Client: An arginine stands out on a strand of my target, an ACT domain-containing protein from Actinomycetota, beside an acidic helix.

The target is: MHKDFVLIPDDQPGVMARLGEACGAADISIEGISAFTGQGKGVVHVLVPDAEHALTVLEDAGLDVRAARDVVVVDIADRPGAMGEICRKIADAGINIEQAYLATGGRMVMVVDKVVEARELVGGTD

My starting nanobody, numbered sequentially along its chain, is: QVQLVESGGGLVQAGGSLRLSCAASGSDTIFLTMGWYRQAPGKQRELVAAITYGGRTNYADSVKGRFTLSRDNAKNTVYLQMNSLKPEDTAVYYCNVDVEYQYWGQGTQVTVSS

Here is the predicted structure of the unmutated complex.
């Protein structure tokens, strides 16, 4: 079971390195990531399996994890229009996408307000 | 949309106890840190207590030993047990989660009379 982890680090060098090193040392694969900075803070989203183990590892590494959110993980074809097809289904069902990013292996990750419905609609996994 | 619903406030005599609860709803989210703030009239909102997903707590000095924060991760709910209440504890108590930005409940009034 995957989760989207949200980290809010100070906007300083080395945060991404610490994240990657901590996960690597614990044999945790970061399967997807999205990050940006603003107002002196970073916002980092990571897709990790085994959320309770990953939480412990990241907290012990001194990383400021703020939330772990349920996800919809869906395969997307690497062709024009594939993302639009999936996201149109989500939109037509009245489901709001709160986060979205790409993951390894040709996947897309979504954090949505109606997770179970969205997974069923697009054939996604957790 | 994260929504925080507080309950358990009320009027109590000094030395008494109250138990506040806050349920987080809106999505299937595990919040790593949840907490309580309070605001007395004319004062700034101040941290009372915070608890991590793993149960590590942090308390304001003014409430240490009297207040106990706990959580039920399966219900996304935190509980603030307030013992040995003092008139100085009178305030509106707000549930908080701090993720990309802070989410707040509407608050629950706690009034401690002499």
């Amino acid at each position: 079971m995957h989760k989207d982890f949200v980290l809010i680090p100070d906007d300083q060098p080395g945060v991404m390195a610490r994240l990657g090193e901590a996960c690597g040392a614990a044999d945790i694969s970061i399967e997807g990531i999205s990050a940006f900075t603003g107002q002196g803070k970073g916002v980092v989203h990571v897709l990790v399996p085994d959320a309770e183990h990953a939480l412990t590892v990241l907290e012990d590494a001194g990383l400021d994890v703020r939330a772990a959110r349920d996800v919809v993980v869906v395969d997307i074809a690497d062709r024009p229009g594939a993302m639009g097809e999936i996201c149109r289904k989500i939109a037509d069902a009245g489901i709001n996408i709160e986060q979205a990013y790409l993951a390894t292996g040709g996947r897309m990750v979504m954090v949505v307000d109606k997770v179970v419905e969205a997974r069923e609609l697009v054939g996604g996994t957790d | 949309q994260v929504q925080l619903v507080e309950s358990g406030g009320g009027l109590v005599q000094a030395g008494g106890s109250l138990r506040l609860s806050c349920a987080a709803s809106g999505s299937d989210t595990i919040f790593l840190t949840m907490g309580w703030y309070r605001q007395a009239p004319g004062k700034q909102r101040e941290l009372v207590a915070a608890i991590t997903y793993g149960g590590r707590t942090n308390y304001a000095d003014s409430v240490k030993g009297r207040f106990t924060l706990s959580r039920d991760n399966a219900k996304n709910t935190v509980y603030l047990q307030m013992n040995s209440l003092k008139p100085e504890d009178t305030a509106v108590y707000y549930c908080n989660v701090d993720v990309e930005y802070q989410y707040w409940g509407q608050g629950t009034q706690v009034t401690v009379s002499s």

Consultant: That is target R66, which forms a salt bridge with binder D98. All structures and binding effects here are computed predictions, not laboratory measurements.

Client: Take binder replacements D to Y at position 28 and I to W at position 30, in CDR1. D28 lies against the similarly charged target D70, and I30 against target A68.

Consultant: The predicted effect is positive, and this becomes the template for further replacements. Y28 meets target V6, A67 and R69, while W30 spans target K3, F5, A51, E52, L55 and A68. Reduced repulsion and greater burial may both contribute.

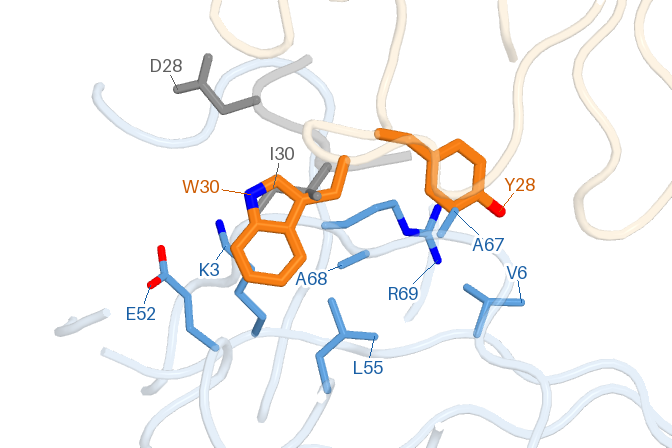
Replacements D to Y at position 28 and I to W at position 30 (old gray, new orange), with target residues including V6 and L55 in blue. Only one of the repeated predictions is pictured each time, with dashes for its possible hydrogen bonds; a bond that most other predictions lack is treated as absent in the text.

Client: What about L to V at position 32 and G to R at position 54? L32 touches target L55 and V65 through A67; G54, in CDR2, has no steady partner.

Consultant: The predicted effect is strongly positive, so both enter the template. V32 keeps its backbone bond to target R66, while R54 meets target T56 and forms salt bridges with E59 and D60. Charge pairing and an easier fit are plausible contributors.

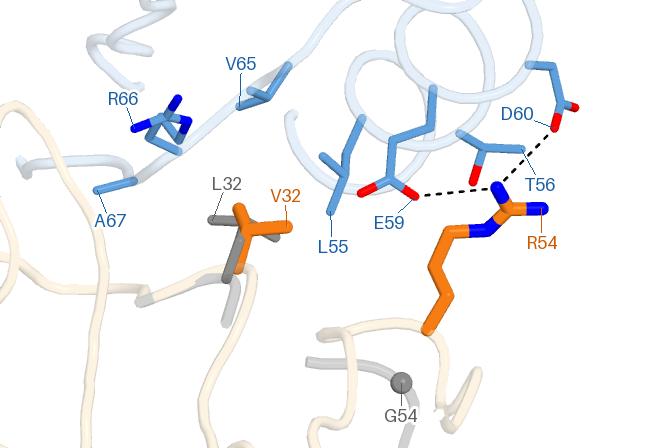
L to V at position 32 and G to R at position 54, with target E59, D60 and R66.

Client: And Y to E at position 53 with D to Q at position 98? Y53 rests on target L55; D98 pairs with target R66.

Consultant: This has a strongly negative predicted effect, and the template stays. E53 approaches target E59, and Q98 only grazes target R66, probably adding repulsion while sacrificing a salt bridge.

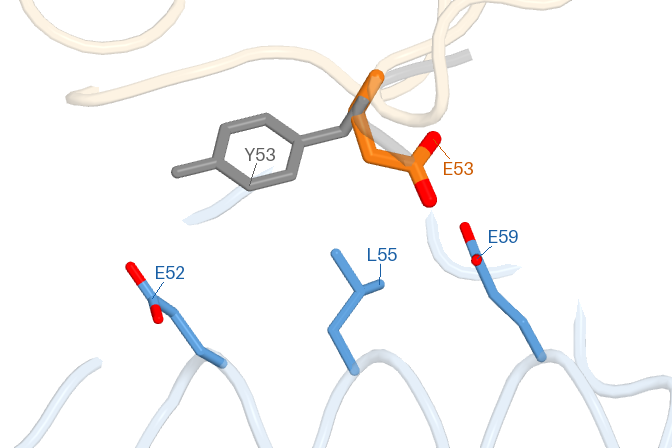
Y to E at position 53, with target E52, L55 and E59.

Client: Consider S to T at position 27 and Y to H at position 53. S27 has a backbone hydrogen bond to target R69; Y53 touches target L55.

Consultant: The predicted effect is neutral, so neither is kept. T27 and H53 hydrogen-bond to target E98 and E52 respectively, but binder W30 loses contacts, perhaps cancelling the gain.

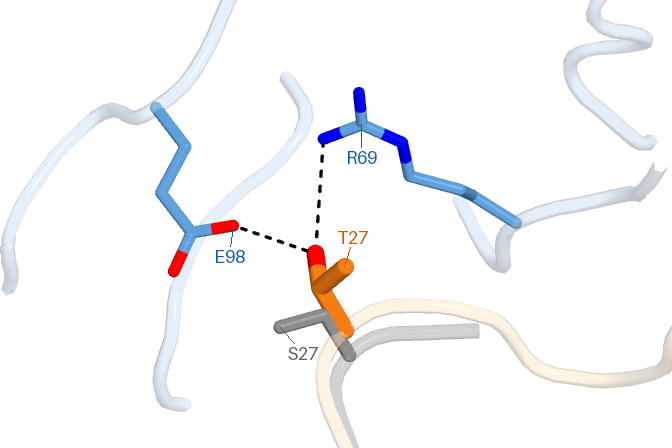
S to T at position 27, with target R69 and E98.

Client: How about T to I at position 29 and R to Y at position 54? T29 hydrogen-bonds to target A68 and D70; R54 pairs with target E59 and D60.

Consultant: The template stands, as the predicted effect is strongly negative. The binder shifts, putting I29 against target A67 and R69, and Y54 against target L55. Lost polar pairings at either position could be responsible.

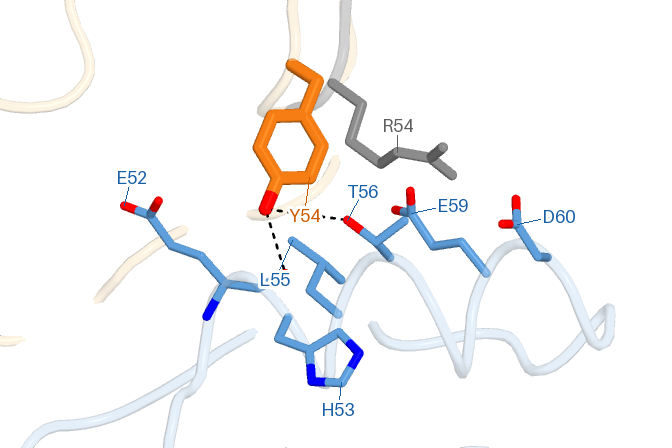
R to Y at position 54, with target L55, E59 and D60.

Client: What of Y to H at position 28 alone? Y28 lies on target A67 and R69.

Consultant: Its predicted effect is negative, and Y28 stays. H28 turns to target D70 and V115, while binder T29 loses its backbone bond to target A68, suggesting a displaced loop.

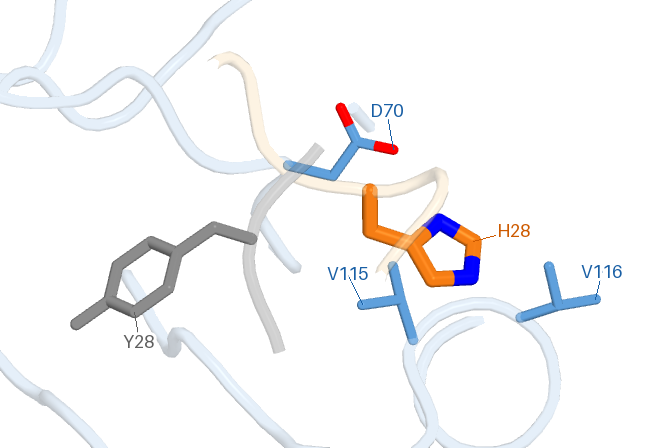
Y to H at position 28, old binder overlaid on the new pose, with target D70 and V115.

Client: Suppose Y to F at position 28 joins W to L at position 30. Y28 contacts target A67 and R69; W30 reaches from the target's strands to its helix.

Consultant: That gives a neutral predicted effect and no new template. L30 retains only target A68, but F28 adds target V6 and binder T29 bonds to target K3, possibly compensating.

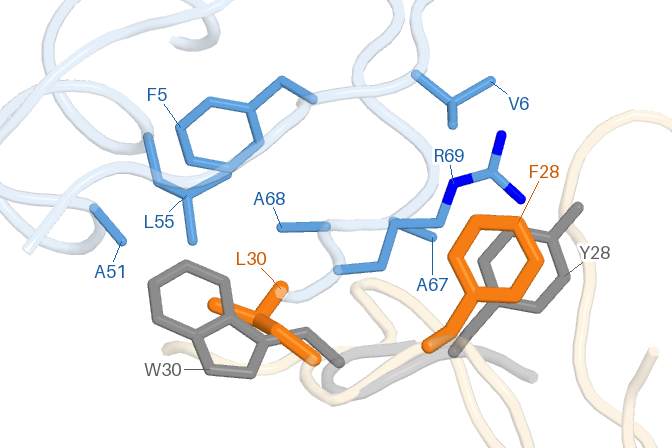
Y to F at position 28 and W to L at position 30, with target F5, V6 and A68.

Client: And Y to W at position 53, where tyrosine leans on target L55?

Consultant: With a positive predicted effect, this design becomes the template. W53 still touches target L55, and binder Y28 gains target V6. The larger ring may cover the leucine better, though the contacts change little.

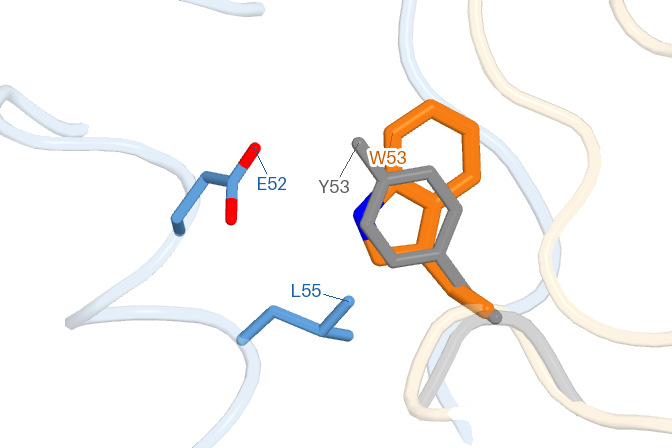
Y to W at position 53, with target E52 and L55.

Client: Take V to L at position 32 and V to S at position 99, in CDR3. V32 touches target L55, V65 and R66; V99 touches target A67.

Consultant: The predicted effect is strongly negative; both are dropped. L32 adds target A67 but loses the backbone bond to target R66, and S99 gives up target A67. Crowding and lost hydrophobic contact may combine.

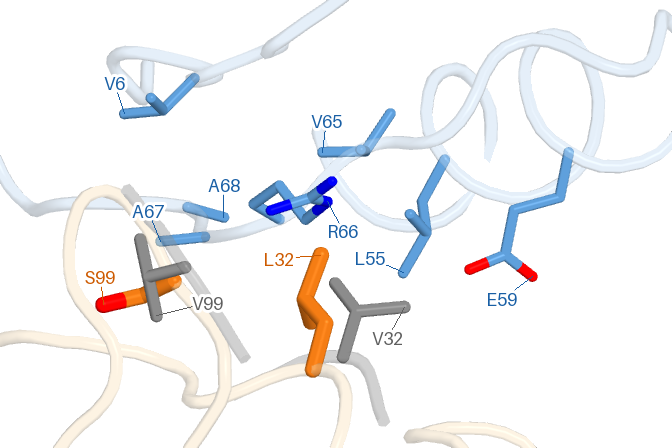
V to L at position 32 and V to S at position 99, with target R66 and A67.

Client: What about V to I at position 99 and Y to V at position 101? V99 meets target A67 and has a backbone bond to R66; Y101 makes no lasting contact.

Consultant: Here the predicted effect is positive, and the template takes both. I99 adds packing against target R66, while V101 still lacks a partner. That packing may help, but neither replacement is isolated.

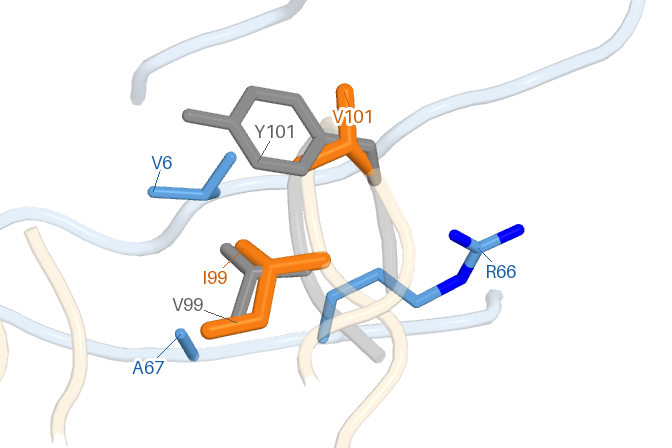
V to I at position 99 and Y to V at position 101, with target R66 and A67.

Client: And Y to F at position 28 by itself? Y28 now covers target V6, A67 and R69.

Consultant: A negative predicted effect leaves the template unchanged. F28 keeps those neighbors, although binder W53 loses a hydrogen bond to target E52. The local contacts do not explain the hydroxyl's value.

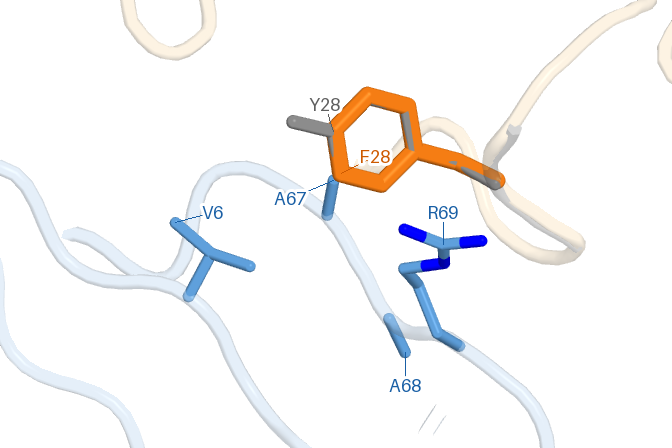
Y to F at position 28, with target V6, A67 and R69.

Client: What if that replacement accompanies F to A at position 31? F31 merely brushes target R66.

Consultant: The predicted effect is negative, so neither stays. F28 holds only target R69, A31 makes little contact, and binder W30 loses target K3 and E52. The loop may sit less snugly.

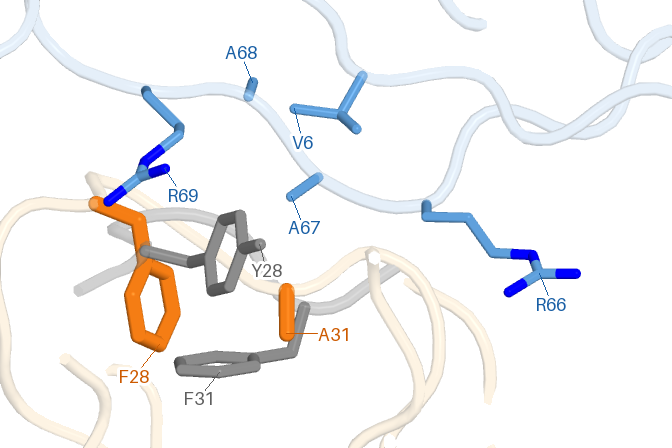
Y to F at position 28 and F to A at position 31, with target R66 and R69.

Client: Consider T to Y at position 29 and V to Y at position 32. T29 hydrogen-bonds to target K3, A68 and D70; V32 nestles among target L55 and V65 through A67.

Consultant: This design is set aside, its predicted effect strongly negative. Y29 loses the bonds to target K3 and D70, although Y32 gains one to target E59. The bulky rings probably reposition binder W30, whose contacts change.

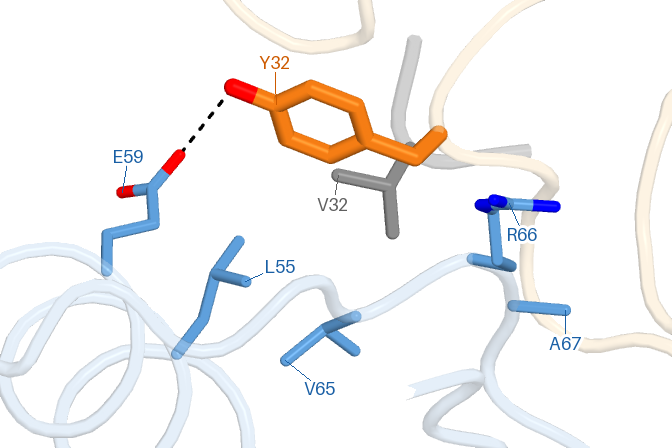
V to Y at position 32, with target L55, E59 and R66.

Client: And T to L at position 29 alone, starting from those same hydrogen bonds?

Consultant: The predicted effect is strongly negative, so T29 remains. The binder shifts, and L29 scarcely reaches target A68. A side chain unable to hydrogen-bond apparently suits this charged spot poorly.

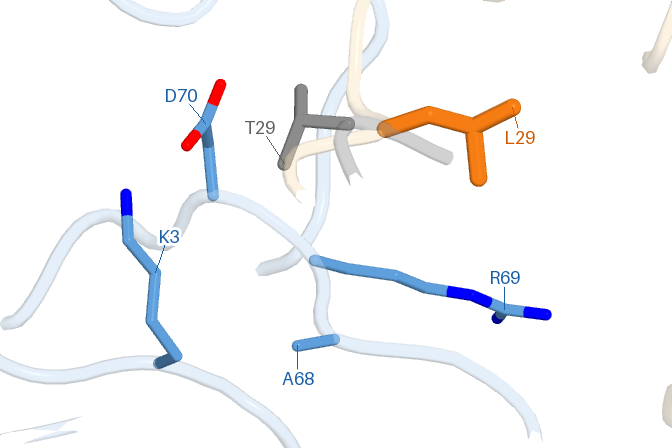
T to L at position 29, with target K3, A68 and D70.

Client: How about T to S at position 29 and W to R at position 53? T29 has those same partners; W53 touches target L55 and bonds to E52.

Consultant: Together their predicted effect is neutral, and the template holds. S29 preserves the hydrogen bonds, while R53 keeps target L55 and forms a salt bridge with E52. Each seems to fill its predecessor's role.

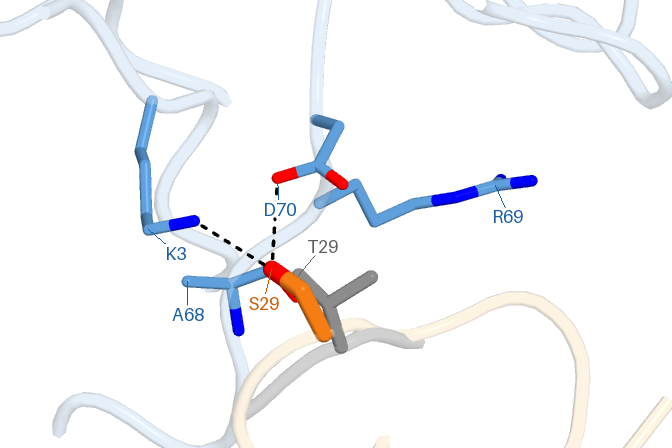
T to S at position 29, with target K3, A68 and D70.

Client: What of V to L at position 32 alone? V32 contacts target L55 and V65 through A67.

Consultant: Valine stays, because the predicted effect is negative. L32 has identical partners, so the contacts offer no explanation; a tighter squeeze is one possibility.

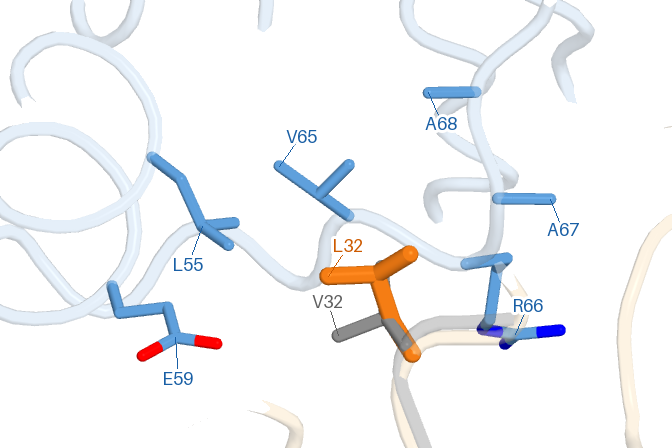
V to L at position 32, with target L55, V65 and R66.

Client: And W to I at position 30 with D to Y at position 98? W30 fills the patch around target F5 and L55; D98 pairs with target R66.

Consultant: The predicted effect is negative, and neither is adopted. I30 reaches only target K3 and A68, while Y98 lies against target R66 without a salt bridge. Either loss could matter.

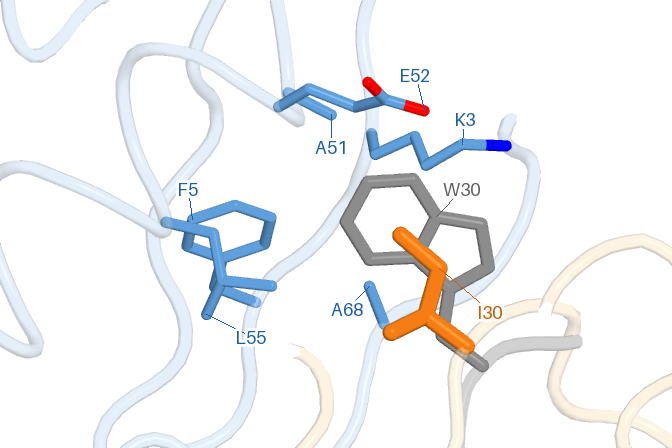
W to I at position 30, with target K3, F5, L55 and A68.

Client: Which design is best overall?

Consultant: The template carrying Y28, W30, V32, W53, R54, I99 and V101. Its interface is confidently modelled, and the predicted effect relative to the start is strongly positive.

Its sequence is: QVQLVESGGGLVQAGGSLRLSCAASGSYTWFVTMGWYRQAPGKQRELVAAITWRGRTNYADSVKGRFTLSRDNAKNTVYLQMNSLKPEDTAVYYCNVDIEVQYWGQGTQVTVSS

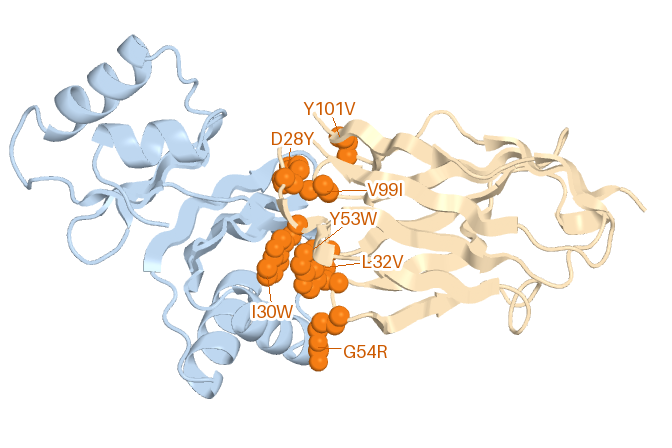
The whole complex, target pale blue and binder pale orange, with changed side chains as orange spheres.

Client: So what does this target want?

Consultant: The predictions favor a CDR1 that pairs its backbone with target R66 and A68. On the binder, they prefer tyrosine at 28, a small hydroxyl side chain at 29 for target K3 and D70, and compact valine at 32. Tryptophan at 30 gives broad contact, although one design tolerates leucine.

Facing the target helix, they favor tryptophan, or possibly arginine, at binder position 53 over L55, and arginine at 54 for E59 and D60. Around target R66, they favor aspartate at binder position 98 and a hydrophobic residue such as isoleucine at 99. They argue against hydrophobic or bulky residues at 29 and larger ones at 32 and, from paired replacements only, against acid at 53 or surrendering the salt bridges at 54 and 98.